# Designing a minibinder for a Cytophagales flavin reductase

The target is flavin reductase from Cytophagales: MPKRLLKYKNYDVHSITTITSDGQKNANIATWVMQTAMGGTHLVVALYKTDYTIELVRESGILNVNLLATDQTSLIRKLGQQSGRPIQGGPIQGGPGLEGKRKQTDKFRTLPYALDERGCPYLTEAIGYAQCQVLHTTDSGDHELFVCAVLKQVVLNPDKAVMTNDFIKEKKLVRG

The starting design is a 77-residue minibinder: GDDDDDEELERFERRLEELYRRYEQARGSGNNEELIYQVQDLISQIYFHYFINGDYDDYPEAAALMARAERLLALLQ

Modelled complex:
């Protein structure tokens, strides 16, 4: 029996990275990213409404769309299998000397990243990133659609291959 | 299918049942912040494993589990 029509689509895999004014940052994995304008490039990013990343993007109005490479499978496990939300009782983190950083080291401590001029993270091992500013959002049921202006596009690793949904399924990193 | 599906779904189900038990035991105590975080973490793991590129019709048992987890989250908030 043929699979359902939309399962034939092979999406590129991205990480959405963001930061708030008080320094809370997160990275997720997202496949539902689409270019929606040719004059002054726009991207639509669909974010799941109960995901921690959506809370940060709603507050900050900024994000980076990181186009992932096939050599970042350990990143997929790290980002897809751990929440970035600060919690009590997580791994021992926190301690004297670091402003509000007790919970922030879970994902980013071992993740190769840098900061753009806005202080927003980008992933240095990715093919590159699109620097985005949120223009408006639209409800889409279990996701919210973030319509973003792309302020610039930065290519970091042009010789790497794009990570796709078919690739991560073949590697058994996800079921769906 | 994949043997991993049965193991992961059972693990998620056990975790949700434990979170429901903690909710029932803590009813009326007033502070749900840790439990909210744990339910949200479970929701994120189910989302990542089954639905990052799919919909509920593809994995109806996981979708039912997600709905139960979201209901618990609503009760806590």
């Amino acid at each position: 029996m043929p699979k359902r029509l939309l399962k034939y689509k092979n999406y590129d895999v991205h990480s959405i990275t963001t930061i708030t004014s008080d320094g809370q940052k997160n990275a997720n994995i997202a496949t539902w990213v689409m270019q929606t304008a040719m004059g002054g490039t726009h991207l639509v990013v669909a974010l799941y409404k109960t995901d921690y990343t959506i809370e940060l993007v709603r507050e900050s109005g900024i994000l980076n769309v990181n186009l992932l490479a096939t050599d970042q499978t350990s990143l997929i496990r790290k980002l897809g299998q751990q929440s970035g939300r600060p919690i009590q009782g997580g791994p021992i983190q926190g301690g004297p000397g670091l402003e509000g950083k007790r919970k922030q080291t879970d994902k980013f401590r071992t993740l190769p990243y840098a900061l753009d001029e806005r202080g927003c993270p980008y992933l240095t091992e990715a093919i590159g990133y699109a620097q985005c500013q949120v223009l408006h959002t639209t409800d889409s049921g279990d996701h919210e659609l973030f319509v973003c202006a792309v302020l610039k596009q930065v290519v970091l690793n042009p010789d790497k291959a794009v990570m796709t949904n078919d690739f991560i399924k073949e590697k058994k990193l996800v079921r769906g | 299918g994949d043997d991993d599906d049965d193991e992961e779904l059972e693990r998620f189900e056990r975790r949700l049942e434990e979170l429901y038990r903690r909710y029932e035991q803590a009813r009326g105590s007033g502070n749900n912040e840790e439990l909210i975080y744990q339910v949200q973490d479970l929701i994120s793991q189910i989302y990542f494993h089954y639905f990052i590129n799919g919909d509920y019709d593809d994995y109806p048992e996981a979708a039912a589990l997600m709905a139960r987890a979201e209901r618990l989250l609503a009760l806590l908030q």

None of these binders has been made or tested, so every structure and binding effect described here is a prediction.

## Helix 2 and its flanks

The first variant changes the binder by Asp2Pro/Glu34Asp. Asp2, in helix 1, only grazes the target's Arg175, and Glu34, in helix 2, grazes its Ile87. Predicted binding is essentially unchanged, so the starting design stays. Pro2 finds no steady partner and Asp34 just brushes target Lys103, which suggests little was at stake.

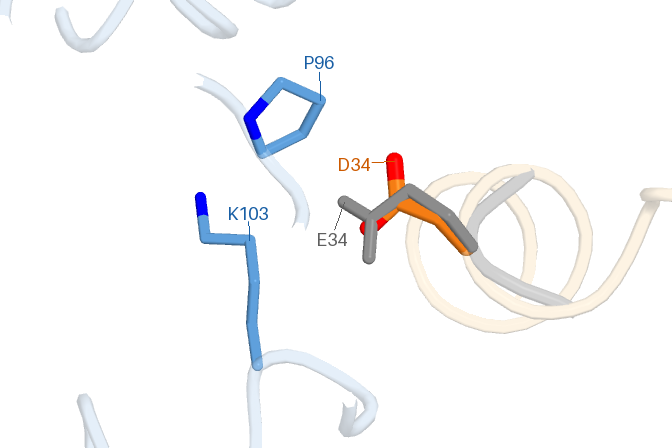
Glu34Asp near target Pro96 and Lys103, with the old side chain overlaid in gray, the new one in orange and target residues in blue. These views use one predicted model apiece and draw its polar contacts as dashes; the text follows the consensus of the predictions, so the two can differ.

Gln40Met/Ile43Met alters neighboring turns of helix 2, where Gln40 hydrogen-bonds to the target's Arg85 and Ile43 rests against its Tyr48. The modelled interaction gets stronger, making this the best design so far. Both methionines lie against target Thr50, and Met40 also touches Arg85 and hydrogen-bonds to Thr50 through its backbone. Flexible, nonpolar side chains probably fit well around the threonine's methyl group, though neither change is tried alone.

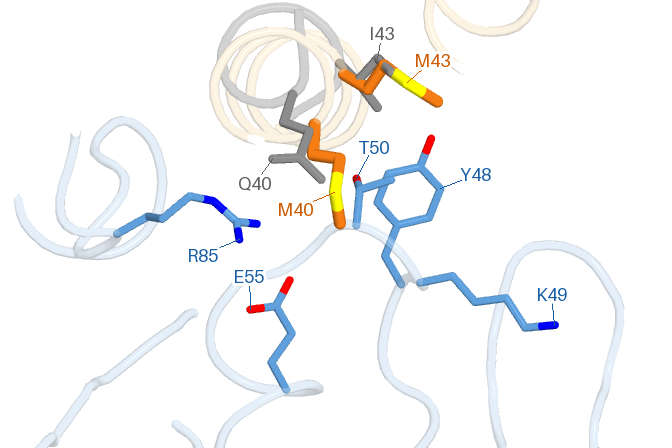
Gln40Met/Ile43Met with target Tyr48, Thr50 and Arg85.

## The end of helix 2 and the following loop

Next is Tyr50Ser/Asn53His. The binder's Tyr50 leans on target Arg175, while Asn53 hydrogen-bonds to target Thr31 and Asn165. The pair is predicted to diminish binding and is dropped. Ser50 has no lasting contact, and His53 barely reaches the target's Asn165 and Lys169. Losing either the ring or the well-placed amide could explain the result.

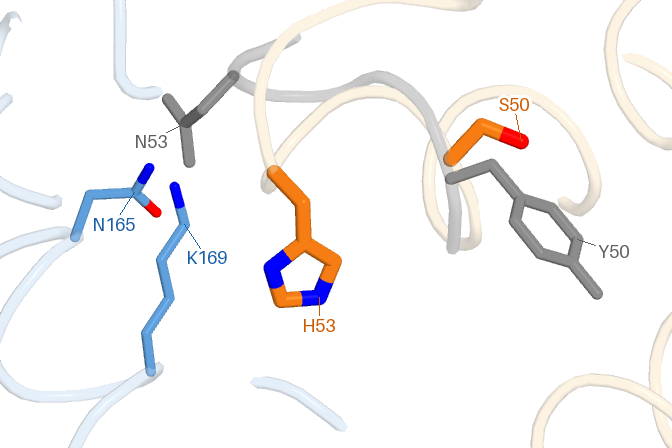
Tyr50Ser/Asn53His, with the old binder overlaid, near target Asn165 and Lys169.

In Tyr59Gly/Met66Val, the outgoing tyrosine lies against target Arg175 and hydrogen-bonds to its backbone, while Met66, in helix 3, skims target Tyr48. The modelled interaction gets weaker, and neither change is kept. Both replacements lack steady contacts, and the binder docks differently. The ring at 59 may have helped hold it in place.

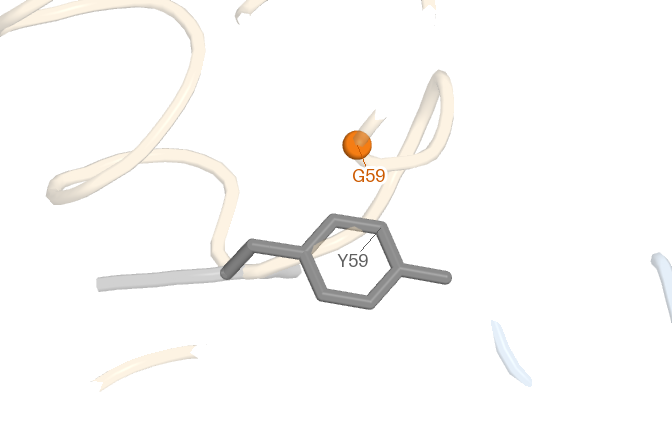
Tyr59Gly, with the old binder overlaid and no target residue close enough to draw.

Phe48Gln/Ile52Leu involves a binder ring nestled among the target's Ile29, Ile76, Gly80, Gln81 and Val174, and an isoleucine that lightly touches the same area. Predicted binding falls, so the methionine design stands. Leu52 contacts Ile29 and makes a backbone hydrogen bond to Thr31. Gln48 bonds to Ile29's backbone but keeps only Gly80 from the ring's packing partners. A polar amide is likely a poor filler for this largely nonpolar pocket.

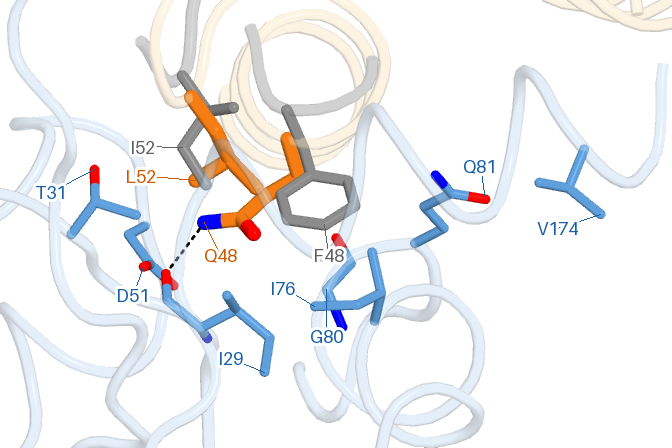
Phe48Gln/Ile52Leu among target Ile29, Thr31, Ile76, Gly80, Gln81 and Val174.

## Along helix 2 and into the loop

Tyr37Asn/Gln38Glu/Met40Gln/Ile52Leu comes next. Tyr37 sits against the target's Arg85 and Arg102, Gln38 against its Ile87, and Met40 against its Thr50 and Arg85; Ile52 makes only light contacts. The modelled interaction gets much weaker, and the set is discarded. The binder shifts, Asn37 keeps only Arg85, Glu38 loses touch and Leu52 remains marginal. Gln40 hydrogen-bonds to target Thr50, Glu55 and Arg85, but these bonds apparently cannot offset the lost packing.

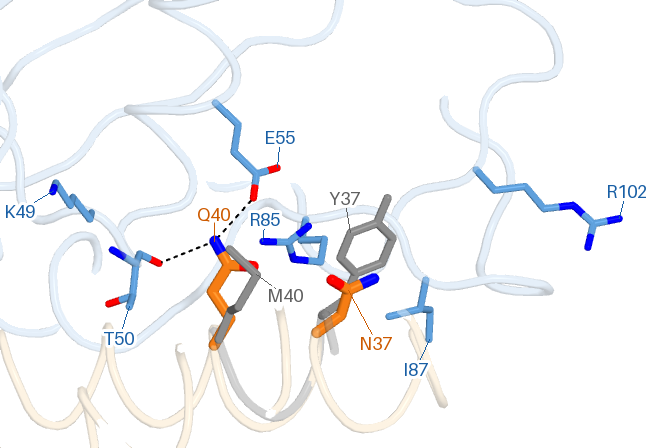
Tyr37Asn and Met40Gln with target Thr50, Glu55, Arg85 and Arg102.

Glu34Lys/Met43Ala/Tyr47Gln/His49Asn spans helix 2. In the best design so far, Glu34 forms a salt bridge with target Arg102, Met43 touches Thr50, Tyr47 contacts Tyr48 and hydrogen-bonds to His143, and His49 pairs backbone to backbone with Arg175. This combination is predicted to diminish binding and is not adopted. Ala43 and Asn49 preserve their contacts, but Lys34 gives up the salt bridge and Gln47 loses His143. A positive charge near arginines and a missing ring are both plausible causes.

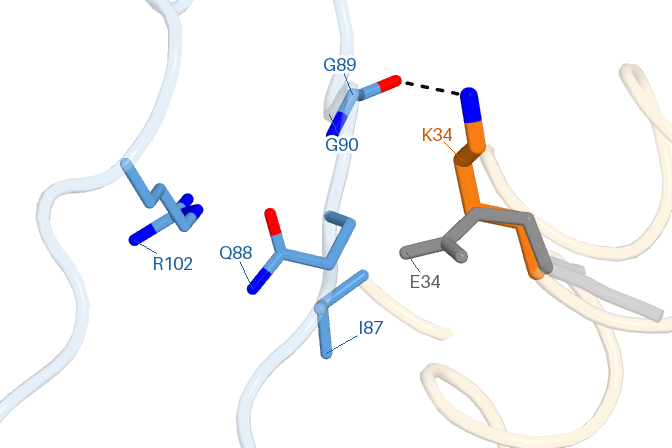
Glu34Lys beside target Ile87, Gln88, Gly89 and Arg102.

With Asp58Asn/Met66Val, the residues replaced are a loop aspartate that forms salt bridges with the target's Arg4 and Lys7, and the methionine that skims its Tyr48. Modelled binding weakens, and the variant is set aside. Neither new residue holds a contact, and the binder moves. Neutral asparagine cannot form those salt bridges, but Val66 also appeared in the earlier variant that docked differently, so it may share responsibility.

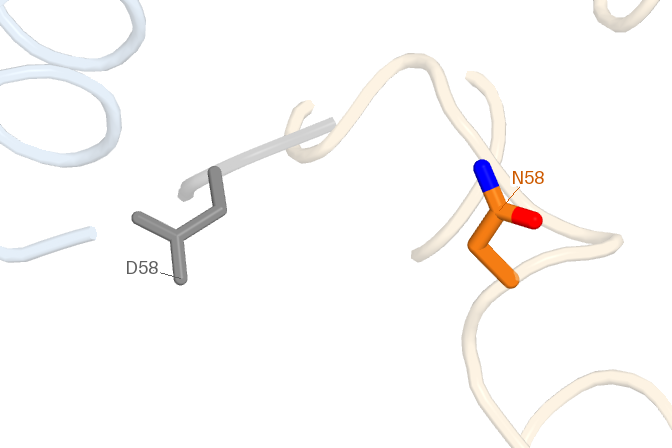
Asp58Asn, with the old binder overlaid and no target residue within drawing range.

Met40Val/Tyr56Ile replaces the methionine lying against target Thr50 and Arg85, plus a loop tyrosine that brushes target Tyr48. Predicted binding drops sharply, so both changes are left behind. Val40 touches Thr50 but loses Arg85 and the backbone hydrogen bond, and Ile56 has no stable partner. Short, branched valine probably lacks methionine's reach and suits a helix less well, though Tyr56 could also support the loop.

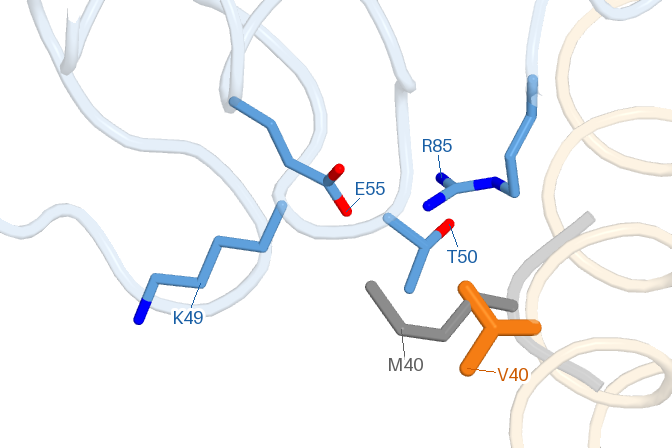
Met40Val with target Thr50, Glu55 and Arg85.

In Tyr37Arg/Gln38Glu/Ser44Gly/Asn53Asp, Tyr37 starts against the target's Arg85 and Arg102, and Gln38 against its Ile87. Ser44 hydrogen-bonds to target Thr50 and Asp51, and Asn53 to Thr31 and Asn165. The modelled interaction gets weaker, leaving the best design so far in place. Asp53 gains salt bridges to target Lys7 and Lys169 but loses the old hydrogen bonds. Gly44 loses its bonds too, Glu38 disengages, and Arg37 brings positive charge close to Arg102. Together these costs seem to outweigh the new charge pairs.

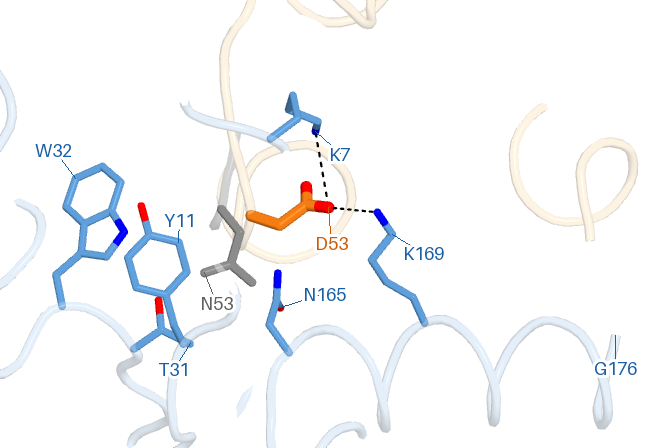
Asn53Asp among target Lys7, Thr31, Asn165 and Lys169.

Ser44Gln/Gln45Asp changes the serine bonded to target Thr50 and Asp51, along with a glutamine that barely meets target Gln81. The pair is predicted to boost binding and becomes the best design so far. Gln44 keeps hydrogen bonds to both partners and now packs against them too, while Asp45 stays peripheral. Elsewhere, the binder's Asp41 and Glu70 gain salt bridges to target Arg85 and Lys49, respectively. Glutamine likely helps by covering more surface while still satisfying polar groups.

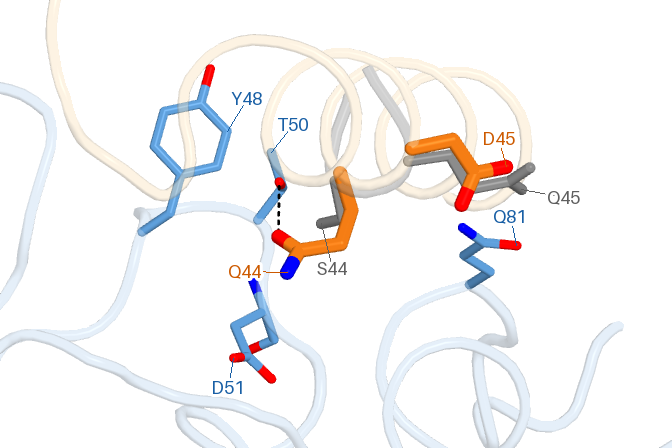
Ser44Gln/Gln45Asp with target Thr50, Asp51 and Gln81.

## Around the target's Arg175

Arg27Lys/Tyr50Phe makes conservative swaps. The binder's Arg27 has no steady target contact, and Tyr50 now only grazes target Gly176. The modelled interaction holds about level, so neither is retained. Lys27 stays out of the interface, while Phe50 settles against target Arg175, a contact that brings no evident gain here.

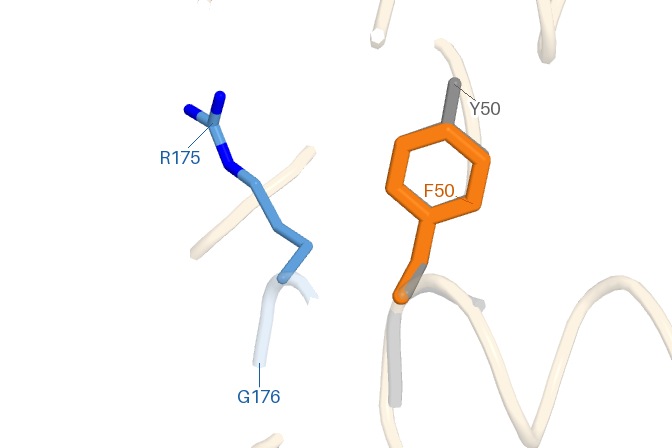
Tyr50Phe beside target Arg175 and Gly176.

Glu7Ala/His49Ser/Tyr50Phe/Tyr59Phe revisits this region. Glu7 has no regular partner and Tyr50 grazes target Gly176, while His49 and Tyr59 both lean on target Arg175 and hydrogen-bond to its backbone. The modelled interaction gets stronger, and this is now the best design so far. Ser49 keeps the backbone pairing and adds another hydrogen bond to Arg175. Both phenylalanines pack against that arginine, as does the binder's Glu8, while Ala7 stays clear of the target. A snugger setting for Arg175 may explain the gain, which cannot be assigned to any single change.

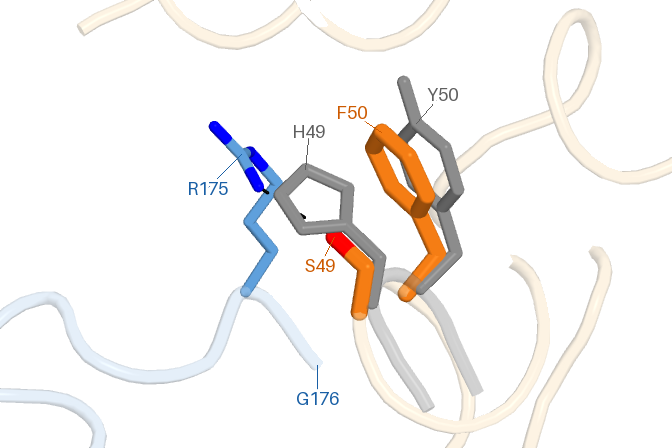
His49Ser and Tyr50Phe with target Arg175 and Gly176.

## The Thr50 patch and the binder's edges

Before Met40Lys/Ile52Met, Met40 lies against the target's Thr50, and Ile52 touches its Thr31 and Val174, with a backbone hydrogen bond to Thr31. The pair is predicted to diminish binding greatly and is rejected. Lys40 keeps Thr50 and gains a salt bridge to target Glu55, but binder Asp41 loses its bridge to Arg85. Met52 contacts Ile29 and Val174 yet lets go of Thr31. That loss, or added positive charge near Arg85, may be responsible.

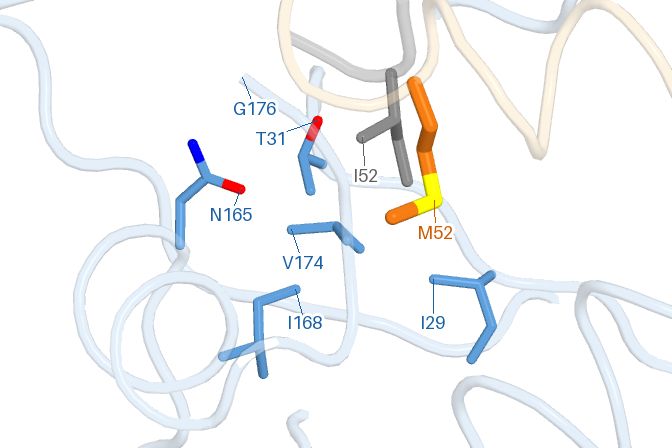
Ile52Met among target Ile29, Thr31 and Val174.

Glu8Arg/Arg15Gln/Asp57Ile/Glu70Ala is spread across the binder. Glu8 and Glu70 form salt bridges with target Arg175 and Lys49, respectively; Arg15 brushes target Ile92, and Asp57 touches target Arg4. Modelled binding gets far weaker, and none of these is kept. Both bridges vanish as the binder shifts, and Gln44 loses its hydrogen bonds to target Thr50. Arg8 barely reaches target Gln81, Gln15 meets Leu98, and Ile57 stays on Arg4. Stripping acidic groups from a binder facing so many basic residues is the likely problem.

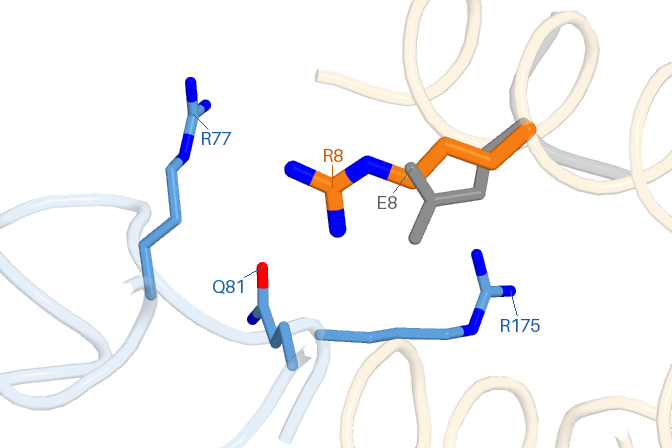
Glu8Arg with target Arg77, Gln81 and Arg175.

Gln44Ser/Gly54Asp restores the original serine in place of the glutamine that packs and hydrogen-bonds at target Thr50 and Asp51. It also replaces a loop glycine that skims target Lys7 and Trp32. The modelled interaction gets much weaker, so the variant is not carried forward. Ser44 bonds to both partners without the packing, Asp54 barely touches Lys7, and binder Ser49 loses its backbone pairing with Arg175. This fits a preference for glutamine at 44, although replacing glycine may also strain the loop.

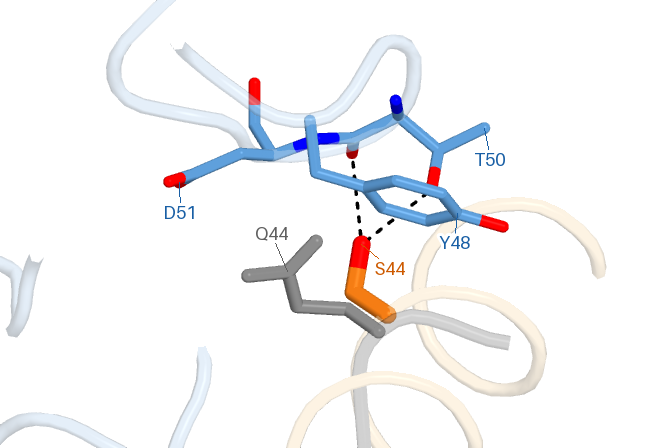
Gln44Ser with target Tyr48, Thr50 and Asp51.

## What this target wants

The best design overall carries Glu7Ala/Gln40Met/Ile43Met/Ser44Gln/Gln45Asp/His49Ser/Tyr50Phe/Tyr59Phe. It has a confidently modelled interface and is predicted to bind far better than the starting design.

Its sequence is: GDDDDDAELERFERRLEELYRRYEQARGSGNNEELIYQVMDLMQDIYFSFFINGDYDDFPEAAALMARAERLLALLQ

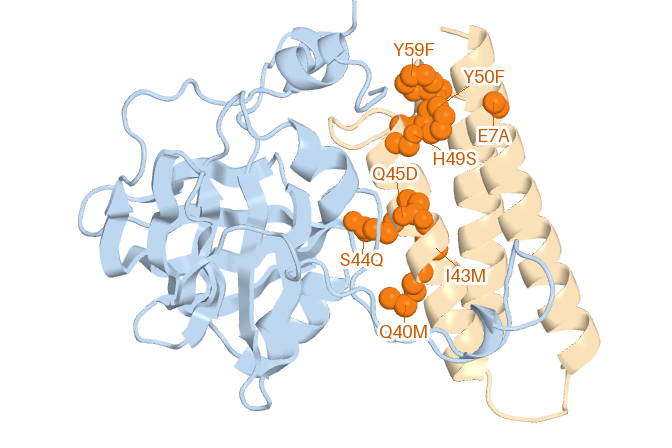
The final complex, with the target in pale blue, the binder in pale orange and side chains that differ from the start as orange spheres.

Because changes came in groups, the lessons for individual positions are inferences. The predictions favor a binder built around helix 2, with Phe48 in the pocket lined by the target's Ile29, Ile76 and Val174. They favor methionines at 40 and 43 and glutamine at 44 against target Thr50, plus aromatic rings at 37, by target Arg85, and at 47, by target Tyr48 and His143.

Around target Arg175, the preferred arrangement is a small hydrogen-bonding serine at 49 with rings at 50 and 59. In the binder's loop, Ile52 and Asn53 are worth keeping against target Thr31 and Asn165, as is Gly54. Acidic residues at 5, 8, 41, 55, 58 and 70 complement the target's arginines and lysines.

The predictions argue against adding positive charge near those basic residues, swapping interface rings for small or polar side chains, and giving up close packing for an extra hydrogen bond or salt bridge.